# Side-chain changes in a nanobody designed against FliT

The target is flagellar protein FliT: MTMSGQEVVTTYETMVGITERMLDAASANEWDRLAELEQECARHANRLKANEGGAPLGGQERLRKVNAIRRMLDTDRQIRDLTTPWMAHLSSLMKSTSTERRVVRAYGV

The starting nanobody, numbered sequentially rather than by an antibody scheme: QVQLVESGGGLVQAEGSLRLSCLVSGDYFSTYALGWYRQAPGKQREFVARIINDGTINYADSVRGRFTISKDNSKKTLYLQMGSLQPEDTAVYYCRLGFIFPYWGQGTQVTVSS

Here is the predicted structure of the unmutated complex.
């Protein structure tokens, strides 16, 4: 069964919400919850992969899809940054010197 | 481009052990979360184990204490040591790299006979 353009766009926007909850879980070190959300997101992604190609999107629907994808790419980057050792190390250093945080920001020289 | 190649699957009797390997090509081995997922016939793909770049390790409750995930950065290889295998562990096991836009391997079949 083929998805309508509205169903396609709604599915992308549902995935945006799931990915934002994934970021919350990652930020809170809730790794089992992150895994559950990844599975939920994957079910939607698989549905799109199997069914998306049937209906052309109108101009507004295409824009909503593009915006959803851009948001998810940015969210994916943020999750990666939280789990990368150098970013976690840098964040820890910035917190430990928070009283001098303004000096560090200005010290771009 | 990233490629994930699983190996080490096969047929094993209950209570047996297997070690799965996933060779990761490309630049992302050390910067992404790496994990194992599995899919039994007629079921959804489910999380098994994950190792994050900071060394944090997570297991599904169903495999905790029986499976051990590890990696070798010099060989760019992710491992899953599976012990005390039961027929319920029968599935195709997939290597996974990343979060929202993950890369998947082709999968390796693990069959546990009673």
């Amino acid at each position: 069964m083929t998805m309508s353009g509205q169903e396609v766009v709604t599915t992308y926007e549902t995935m945006v919400g799931i990915t934002e909850r994934m970021l919350d879980a990652a930020s809170a070190n809730e790794w089992d919850r992150l895994a559950e959300l990844e599975q939920e997101c994957a079910r939607h992604a698989n549905r799109l992969k199997a069914n998306e190609g049937g209906a052309p999107l109108g101009g507004q629907e295409r824009l909503r899809k593009v915006n959803a994808i851009r948001r998810m790419l940015d969210t994916d980057r943020q999750i990666r940054d939280l789990t990368t050792p150098w970013m976690a190390h840098l964040s820890s250093l910035m917190k430990s010197t928070s009283t001098e945080r303004r000096v560090v920001r200005a010290y771009g020289v | 481009q990233v490629q994930l190649v699983e190996s080490g699957g096969g047929l094993v009797q209950a209570e047996g052990s297997l070690r799965l390997s996933c060779l990761v090509s490309g630049d992302y081995f050390s910067t992404y979360a790496l994990g194992w997922y599995r899919q039994a016939p007629g079921k959804q793909r489910e999380f098994v184990a994950r190792i994050i770049n900071d060394g944090t390790i997570n297991y599904a409750d169903s495999v905790r204490g029986r499976f051990t995930i590890s990696k070798d950065n010099s060989k760019k290889t992710l491992y899953l040591q599976m012990g005390s295998l039961q027929p319920e562990d029968t599935a195709v096991y997939y290597c996974r790299l990343g979060f929202i836009f993950p890369y998947w391997g082709q999968g390796t079949q693990v069959t546990v006979s009673s």

All structures and effects described here come from computation, not from experiment.

## p.Thr31Ser/p.Phe101Leu

What do smaller side chains in CDR1 and CDR3 do? The predicted effect is negative, so the starting nanobody remains the parent, the design on which the next changes are made. Its Thr31 touches FliT Trp86, and its Phe101 lies against FliT Met72, Leu73 and Asp76. Trimming them plausibly costs packing, but the new design cannot be placed reliably on the target.

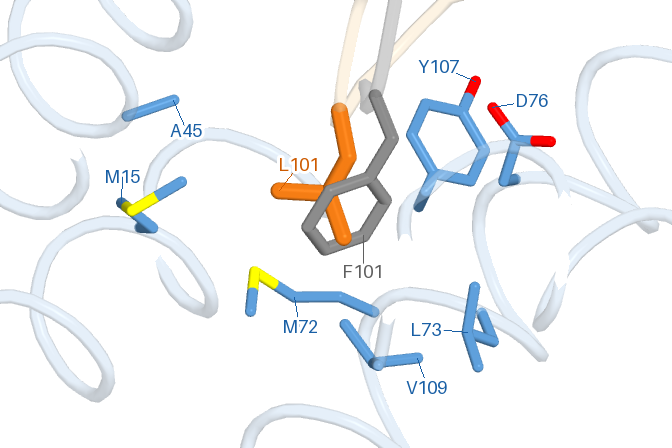
p.Phe101Leu, with the old side chain in gray, the new in orange, and FliT residues including Met72, Leu73 and Asp76 in blue. Only one of the repeated predictions is pictured each time, with dashes for its possible hydrogen bonds; a bond that most other predictions lack is treated as absent in the text.

## p.Tyr32Phe/p.Ile100Arg

What if CDR1 loses a hydroxyl and CDR3 gains a charge? This design is predicted to bind worse and is set aside. In the parent, Tyr32 hydrogen-bonds to FliT Arg80, while Ile100 nestles among FliT Thr19, Met22, Thr75, Asp76 and Ile79. No dependable complex emerges, but phenylalanine cannot make that bond, and arginine probably suits the partly nonpolar patch poorly.

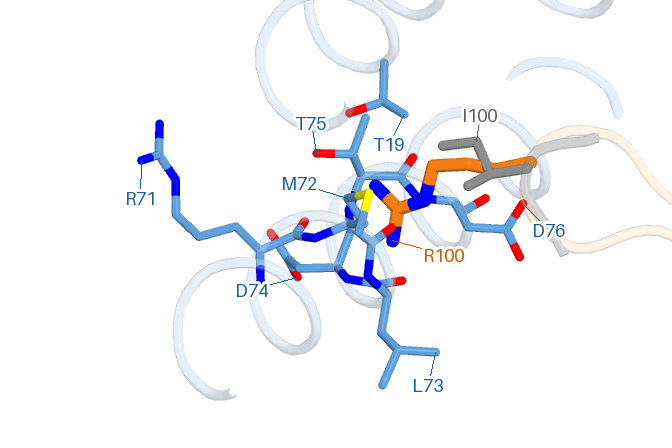
p.Ile100Arg, overlaid on the parent's pose near FliT Thr19, Met72, Thr75 and Asp76.

## p.Tyr59Asn/p.Phe99Tyr

How do asparagine in CDR2 and tyrosine in CDR3 fare? Predicted affinity increases, and this design becomes the parent. Tyr99 keeps the ring's contacts with FliT Leu34, Ile79 and Thr83, loses that with Arg80, and adds a hydrogen bond to Thr83. Binder Tyr32 also gains a bond to FliT Asp76. Position 59 has no lasting contact before or after, making Tyr99 the likelier contributor, though it is not tested alone.

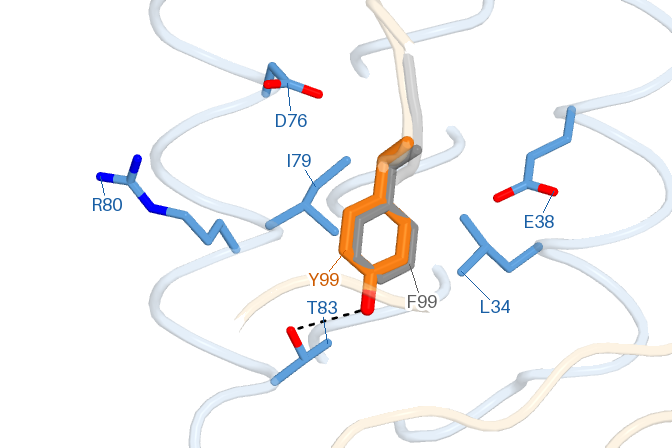
p.Phe99Tyr among FliT Leu34, Ile79, Arg80 and Thr83.

## p.Tyr32Met/p.Thr56Ile

What follows from nonpolar replacements in CDR1 and CDR2? The design is predicted to bind more tightly, and both changes carry forward. Met32 still meets FliT Arg80 but gives up the bond to Asp76. Ile56 rests against FliT Trp31, which threonine only grazed, and binder Tyr99 regains FliT Arg80. Covering the tryptophan may outweigh the lost bond.

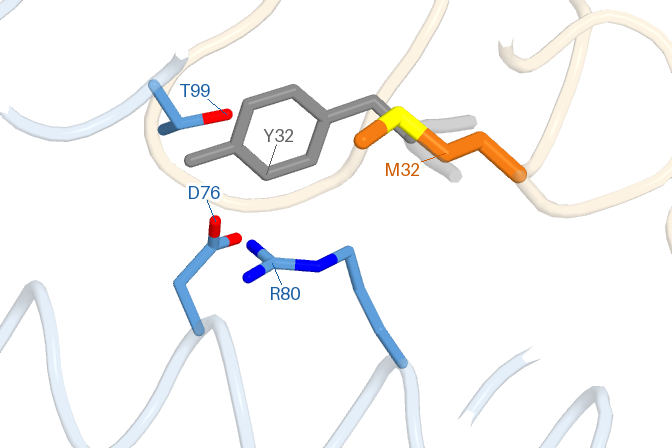
p.Tyr32Met beside FliT Asp76 and Arg80.

## p.Met32Tyr/p.Asp54Leu

What happens when tyrosine returns to CDR1 and a CDR2 acid becomes leucine? Predicted affinity increases greatly, giving a new parent. Tyr32 hydrogen-bonds to FliT Asp76 and Arg80. Leu54 reaches FliT Trp31 and Thr83, whereas aspartate had no stable partner. Binder Tyr28 and Asn53 also pick up FliT Arg80 and Pro85, respectively. Polar anchoring and a wider hydrophobic surface may both contribute.

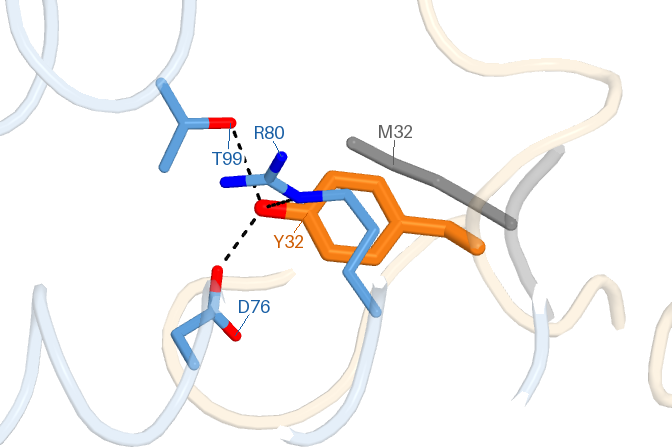
p.Met32Tyr beside FliT Asp76 and Arg80.

## p.Thr31Gln/p.Asn53Leu

How does a longer CDR1 side chain combine with another CDR2 leucine? The predicted effect is strongly negative, and the parent stays. Its Thr31 sits against FliT Arg80 and Thr84, and its Asn53 against FliT Pro85. The replacements may fit poorly where the target's helix ends, though the modelled complex is too uncertain to show this.

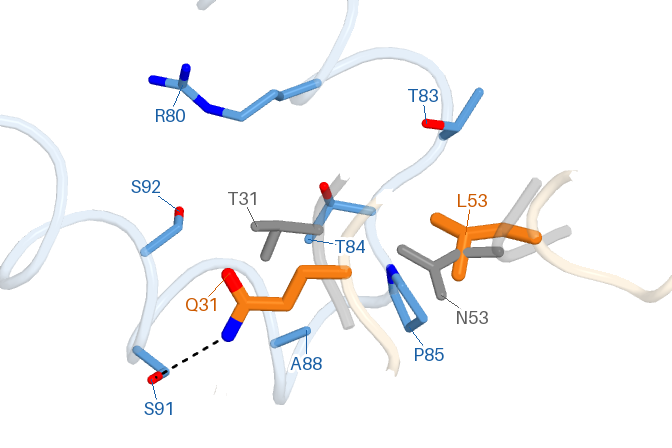
p.Thr31Gln/p.Asn53Leu near FliT Arg80, Thr84 and Pro85.

## p.Ser30Ile/p.Phe101Tyr

What about isoleucine in CDR1 and an extra hydroxyl in CDR3? The design is predicted to bind far more weakly and is dropped. The nanobody docks differently: Tyr101 meets FliT Tyr107 instead of Met72, Leu73 and Asp76, and binder residue 30 moves from the fringe of FliT Thr84, Pro85 and Ala88 to skim Asn46. A hydroxyl may be unwelcome in the largely nonpolar site that held the phenylalanine.

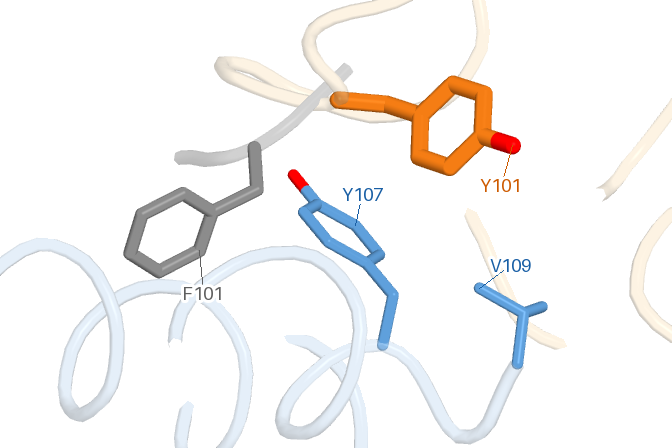
p.Phe101Tyr, with both designs overlaid, near FliT Tyr107 and Val109.

## p.Tyr32Thr/p.Ile100Ala

What comes of shortening positions 32 and 100? Predicted affinity decreases sharply, so neither change is kept. In an altered binding orientation, Thr32 bonds to FliT Glu38 rather than Asp76 and Arg80, and Ala100 lies by FliT Leu34 and Tyr107. The short side chains probably cannot span the gaps that tyrosine and isoleucine filled.

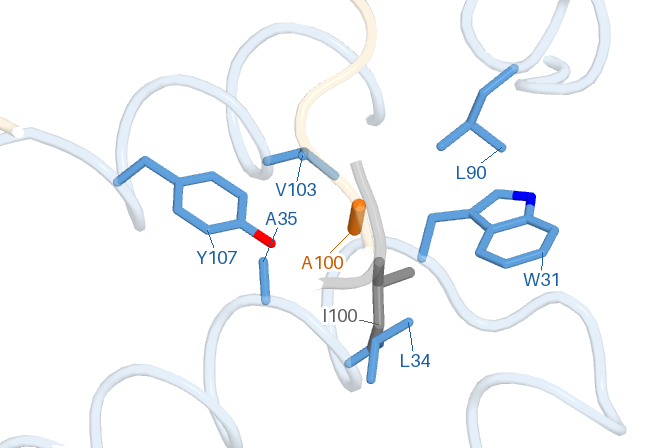
p.Ile100Ala, with both designs overlaid, near FliT Leu34 and Tyr107.

## p.Arg50Met/p.Tyr99Val

What if CDR2 loses a charge and CDR3 a ring? These changes are expected to reduce affinity greatly and are discarded. The parent's Arg50 forms a salt bridge with FliT Glu38, and its Tyr99 bonds to FliT Thr83. Methionine and valine can supply neither interaction, which may be why no convincing arrangement is found.

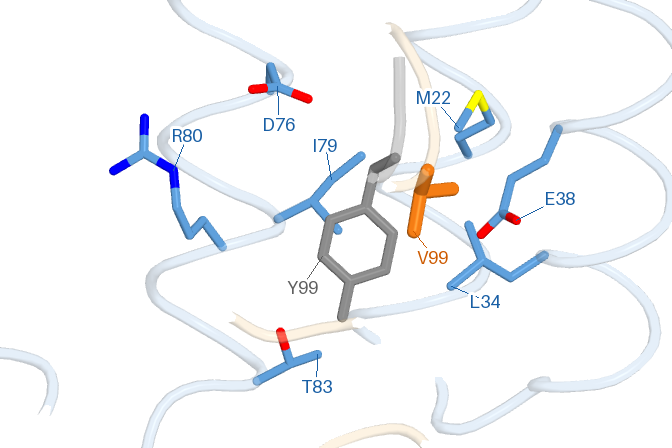
p.Tyr99Val, overlaid on the parent's pose among FliT Glu38, Ile79, Arg80 and Thr83.

## p.Pro102Gln/p.Tyr103Trp

How does the end of CDR3 respond to glutamine and tryptophan? The design is predicted to bind much worse, leaving the parent in place. Neither original residue contacts FliT consistently, and the new placement is uncertain, so contacts do not explain the result. Proline restricts the backbone and might hold the neighbouring binding residues in position.

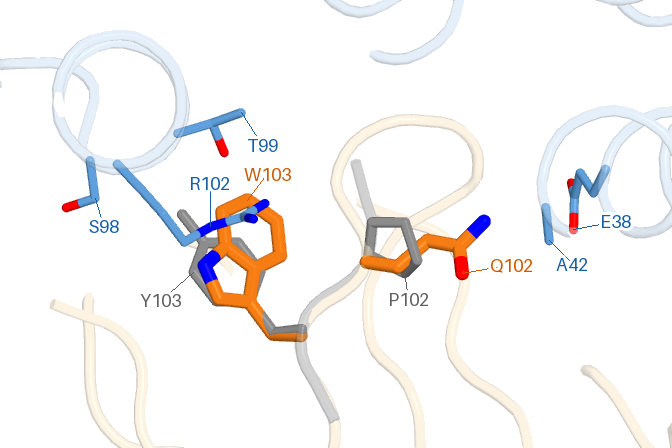
p.Pro102Gln/p.Tyr103Trp, overlaid on the parent's pose near FliT Glu38, Ala42 and Arg102.

## p.Arg96Tyr/p.Pro102Asp

What does shifting CDR3 toward negative charge do? The predicted effect is large and negative, and the design is set aside. Binder Arg96 only brushes FliT Glu38 in the parent, but removing it while adding an acid could disfavor approach to that glutamate. Losing proline again could also matter. Without a trustworthy complex, both remain guesses.

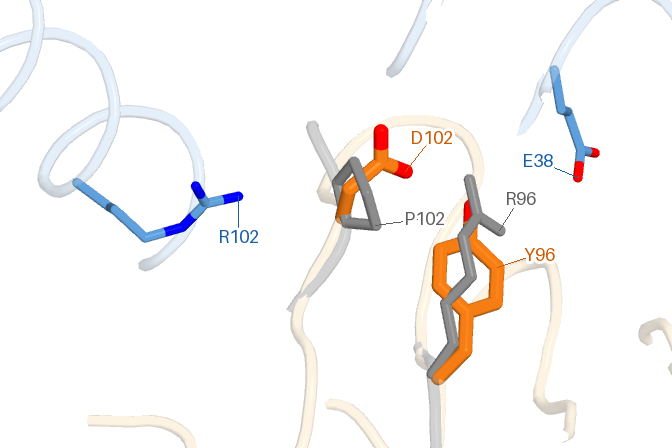
p.Arg96Tyr/p.Pro102Asp, overlaid on the parent's pose near FliT Glu38 and Arg102.

## p.Tyr32Phe/p.Arg96Thr

How does phenylalanine in CDR1 pair with threonine in CDR3? Predicted affinity decreases steeply, and the parent stands. The nanobody is repositioned, with Phe32 against FliT Glu38, Gln39 and Tyr107, and binder Thr96 lacking a regular partner. The loss of hydrogen bonds to FliT Asp76 and Arg80 suggests that a ring alone cannot anchor CDR1, although the missing arginine may share the blame.

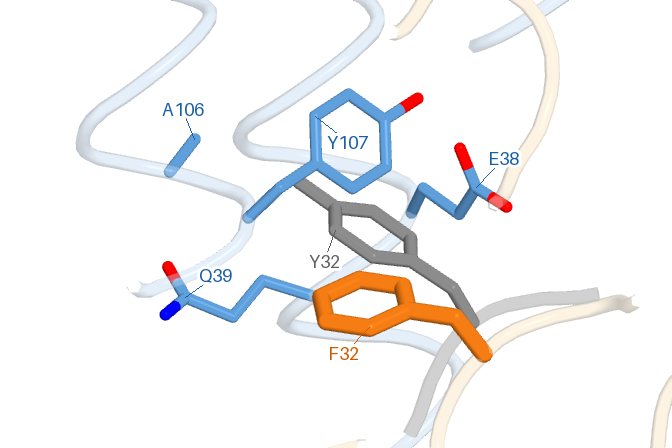
p.Tyr32Phe, with both designs overlaid, near FliT Glu38, Gln39 and Tyr107.

## p.Ser30Tyr/p.Thr31Gly

What if one CDR1 residue grows while its neighbour shrinks? The design is predicted to bind more weakly and is not kept. Tyr30 reaches FliT Ala88, but Gly31 scarcely meets FliT Arg80 and Thr84. Binder Tyr28 loses FliT Arg80, and binder Tyr32 lets go of FliT Asp76. Threonine may help seat the whole loop, a role that flexible glycine would fill poorly.

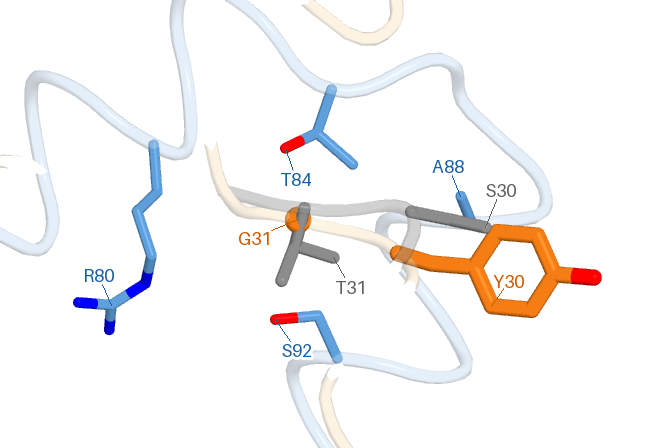
p.Ser30Tyr/p.Thr31Gly near FliT Arg80, Thr84 and Ala88.

## p.Thr31Gln/p.Tyr99Phe

How does glutamine at 31 fare with phenylalanine restored at 99? The pair is expected to reduce affinity substantially and is dropped. Gln31 keeps FliT Thr84 but not Arg80, while Phe99 retains hydrophobic contacts without bonding to FliT Thr83. Binder Tyr28 and Tyr32 lose the same contacts as in the preceding design, again suggesting a supporting role for Thr31.

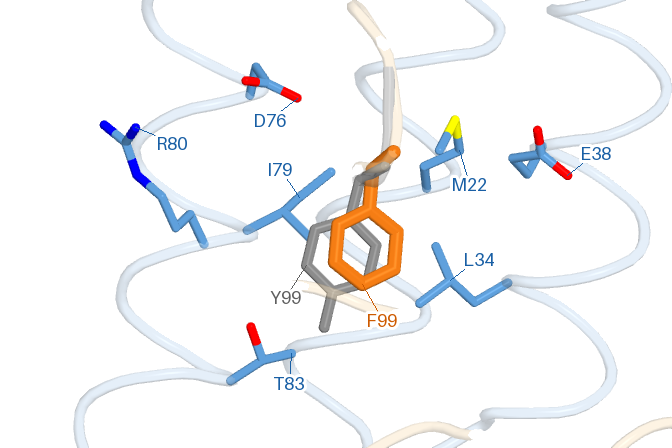
p.Tyr99Phe among FliT Met22, Leu34, Ile79 and Thr83.

## p.Asn53Pro/p.Asn58Lys

What follows from replacing two CDR2 asparagines? The design is predicted to bind better and becomes the parent. Pro53 leans on FliT Thr83 rather than Pro85, and binder Leu54 gains a backbone-to-backbone hydrogen bond with that threonine, although binder Ile52 loses touch with it. Lys58 gives up asparagine's bond to FliT Asp32 and only skims the surface. Proline may shape the loop for backbone pairing, but its effect is not isolated.

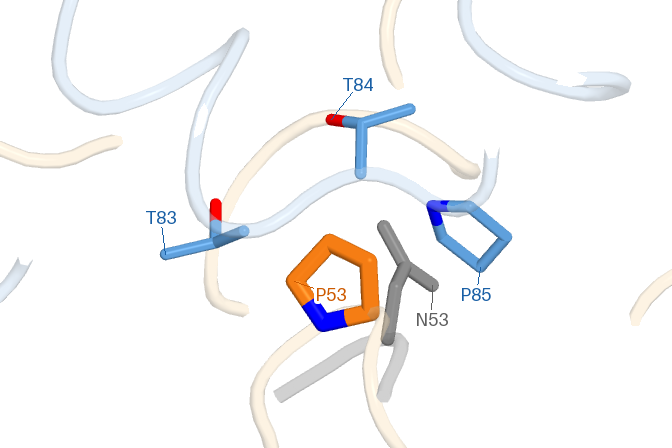
p.Asn53Pro beside FliT Thr83, Thr84 and Pro85.

## p.Tyr32Gln/p.Ile100Glu

What do an amide at 32 and an acid at 100 bring? The predicted effect is strongly negative, so the parent is retained. The complex cannot be modelled with confidence. Glutamate would put a negative charge beside FliT Met22, Met72 and Asp76, probably a poor match, while glutamine may fail to reproduce tyrosine's bonds to FliT Asp76 and Arg80.

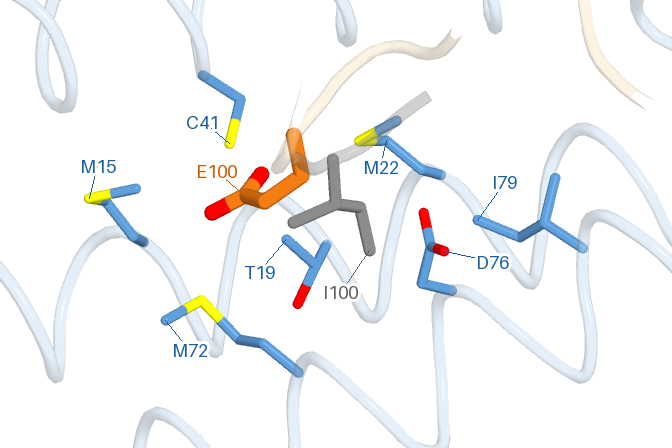
p.Ile100Glu, overlaid on the parent's pose among FliT Thr19, Met22, Met72 and Asp76.

## p.Ile52Met/p.Tyr103Lys

How do long, flexible side chains in CDR2 and CDR3 perform? The design is predicted to bind far worse and is discarded. Met52 still touches FliT Trp31, and binder position 103 remains unengaged. The losses lie elsewhere: binder Tyr32's bond to FliT Arg80, binder Arg50's salt bridge to FliT Glu38, and framework Phe47's contact with FliT Gln39. A new backbone bond from binder Thr31 to FliT Thr83 apparently cannot compensate.

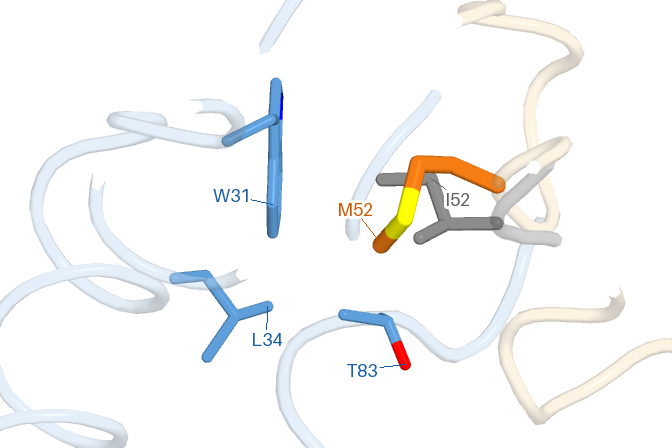
p.Ile52Met near FliT Trp31, Leu34 and Thr83.

## p.Pro53Gln/p.Ile56Val

What if CDR2 trades proline for glutamine and isoleucine for valine? Predicted affinity decreases, and neither change carries forward. Gln53 contacts FliT Pro85 instead of Thr83, Val56 still meets FliT Trp31, and binder Tyr28 loses FliT Arg80. A looser loop or thinner coverage of the tryptophan could be responsible.

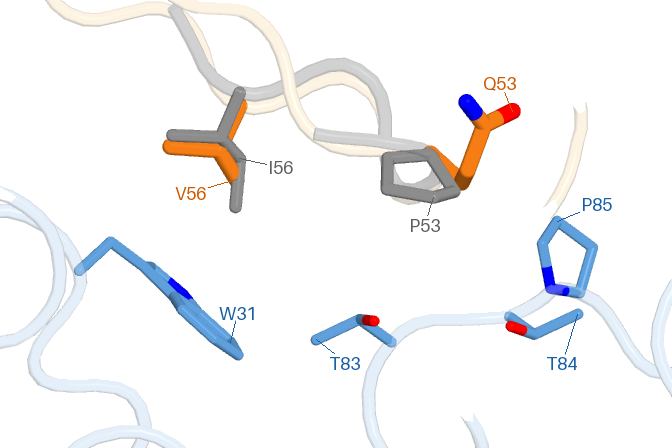
p.Pro53Gln/p.Ile56Val near FliT Trp31, Thr83 and Pro85.

## p.Tyr32Trp/p.Tyr103Phe

What happens when other aromatics replace two tyrosines? The design is predicted to bind more weakly, so the parent stays. Trp32 lies against FliT Arg80 without tyrosine's hydrogen bonds, and Phe103 makes no persistent contact. Binder Tyr28 and Phe101 also lose FliT Arg80 and Asp76, respectively. A larger ring seems no substitute for a well-placed hydroxyl.

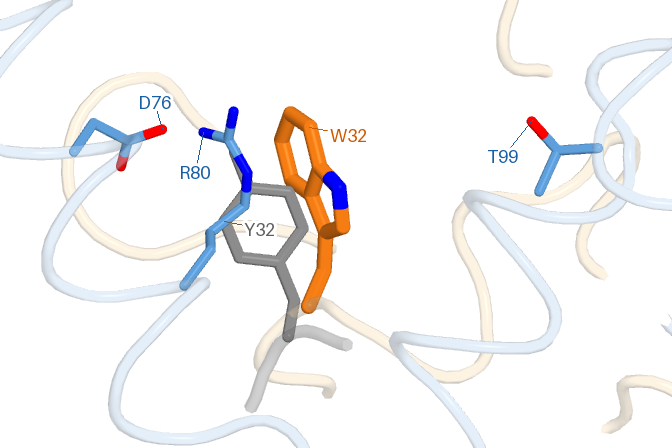
p.Tyr32Trp beside FliT Asp76 and Arg80.

## What FliT wants from a binder

The best design carries p.Asn53Pro/p.Asp54Leu/p.Thr56Ile/p.Asn58Lys/p.Tyr59Asn/p.Phe99Tyr and is predicted to bind far more tightly than the start, with a confidently modelled interface.

Its sequence is: QVQLVESGGGLVQAEGSLRLSCLVSGDYFSTYALGWYRQAPGKQREFVARIIPLGIIKNADSVRGRFTISKDNSKKTLYLQMGSLQPEDTAVYYCRLGYIFPYWGQGTQVTVSS

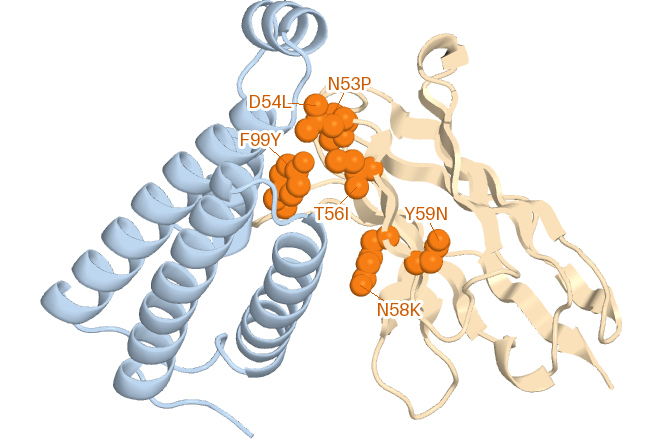
The final complex, with FliT in pale blue, the nanobody in pale orange, and side chains that differ from the start as orange spheres.

In CDR3, the predictions favor Tyr99 bonding to FliT Thr83, followed by nonpolar Ile100 and Phe101 covering the helical surface around FliT Met22, Met72 and Leu73. In CDR1, they favor compact Thr31 beside Tyr32, which bonds to FliT Asp76 and Arg80. Methionine at 32 appears in one improved design, but only alongside another change.

In CDR2, they favor aliphatic Ile52, Leu54 and Ile56 around FliT Trp31, with Pro53 against FliT Thr83. Binder Arg50 and Arg96 supply positive charge opposite FliT Glu38.

Because changes come in pairs, individual roles remain inferences. Still, the predictions argue against charged or tiny residues at binder position 100, leucine or tyrosine at 101, phenylalanine at 32 or 99, and removing either arginine. They also suggest leaving binder Pro102 and Tyr103 alone, even though neither steadily touches the target.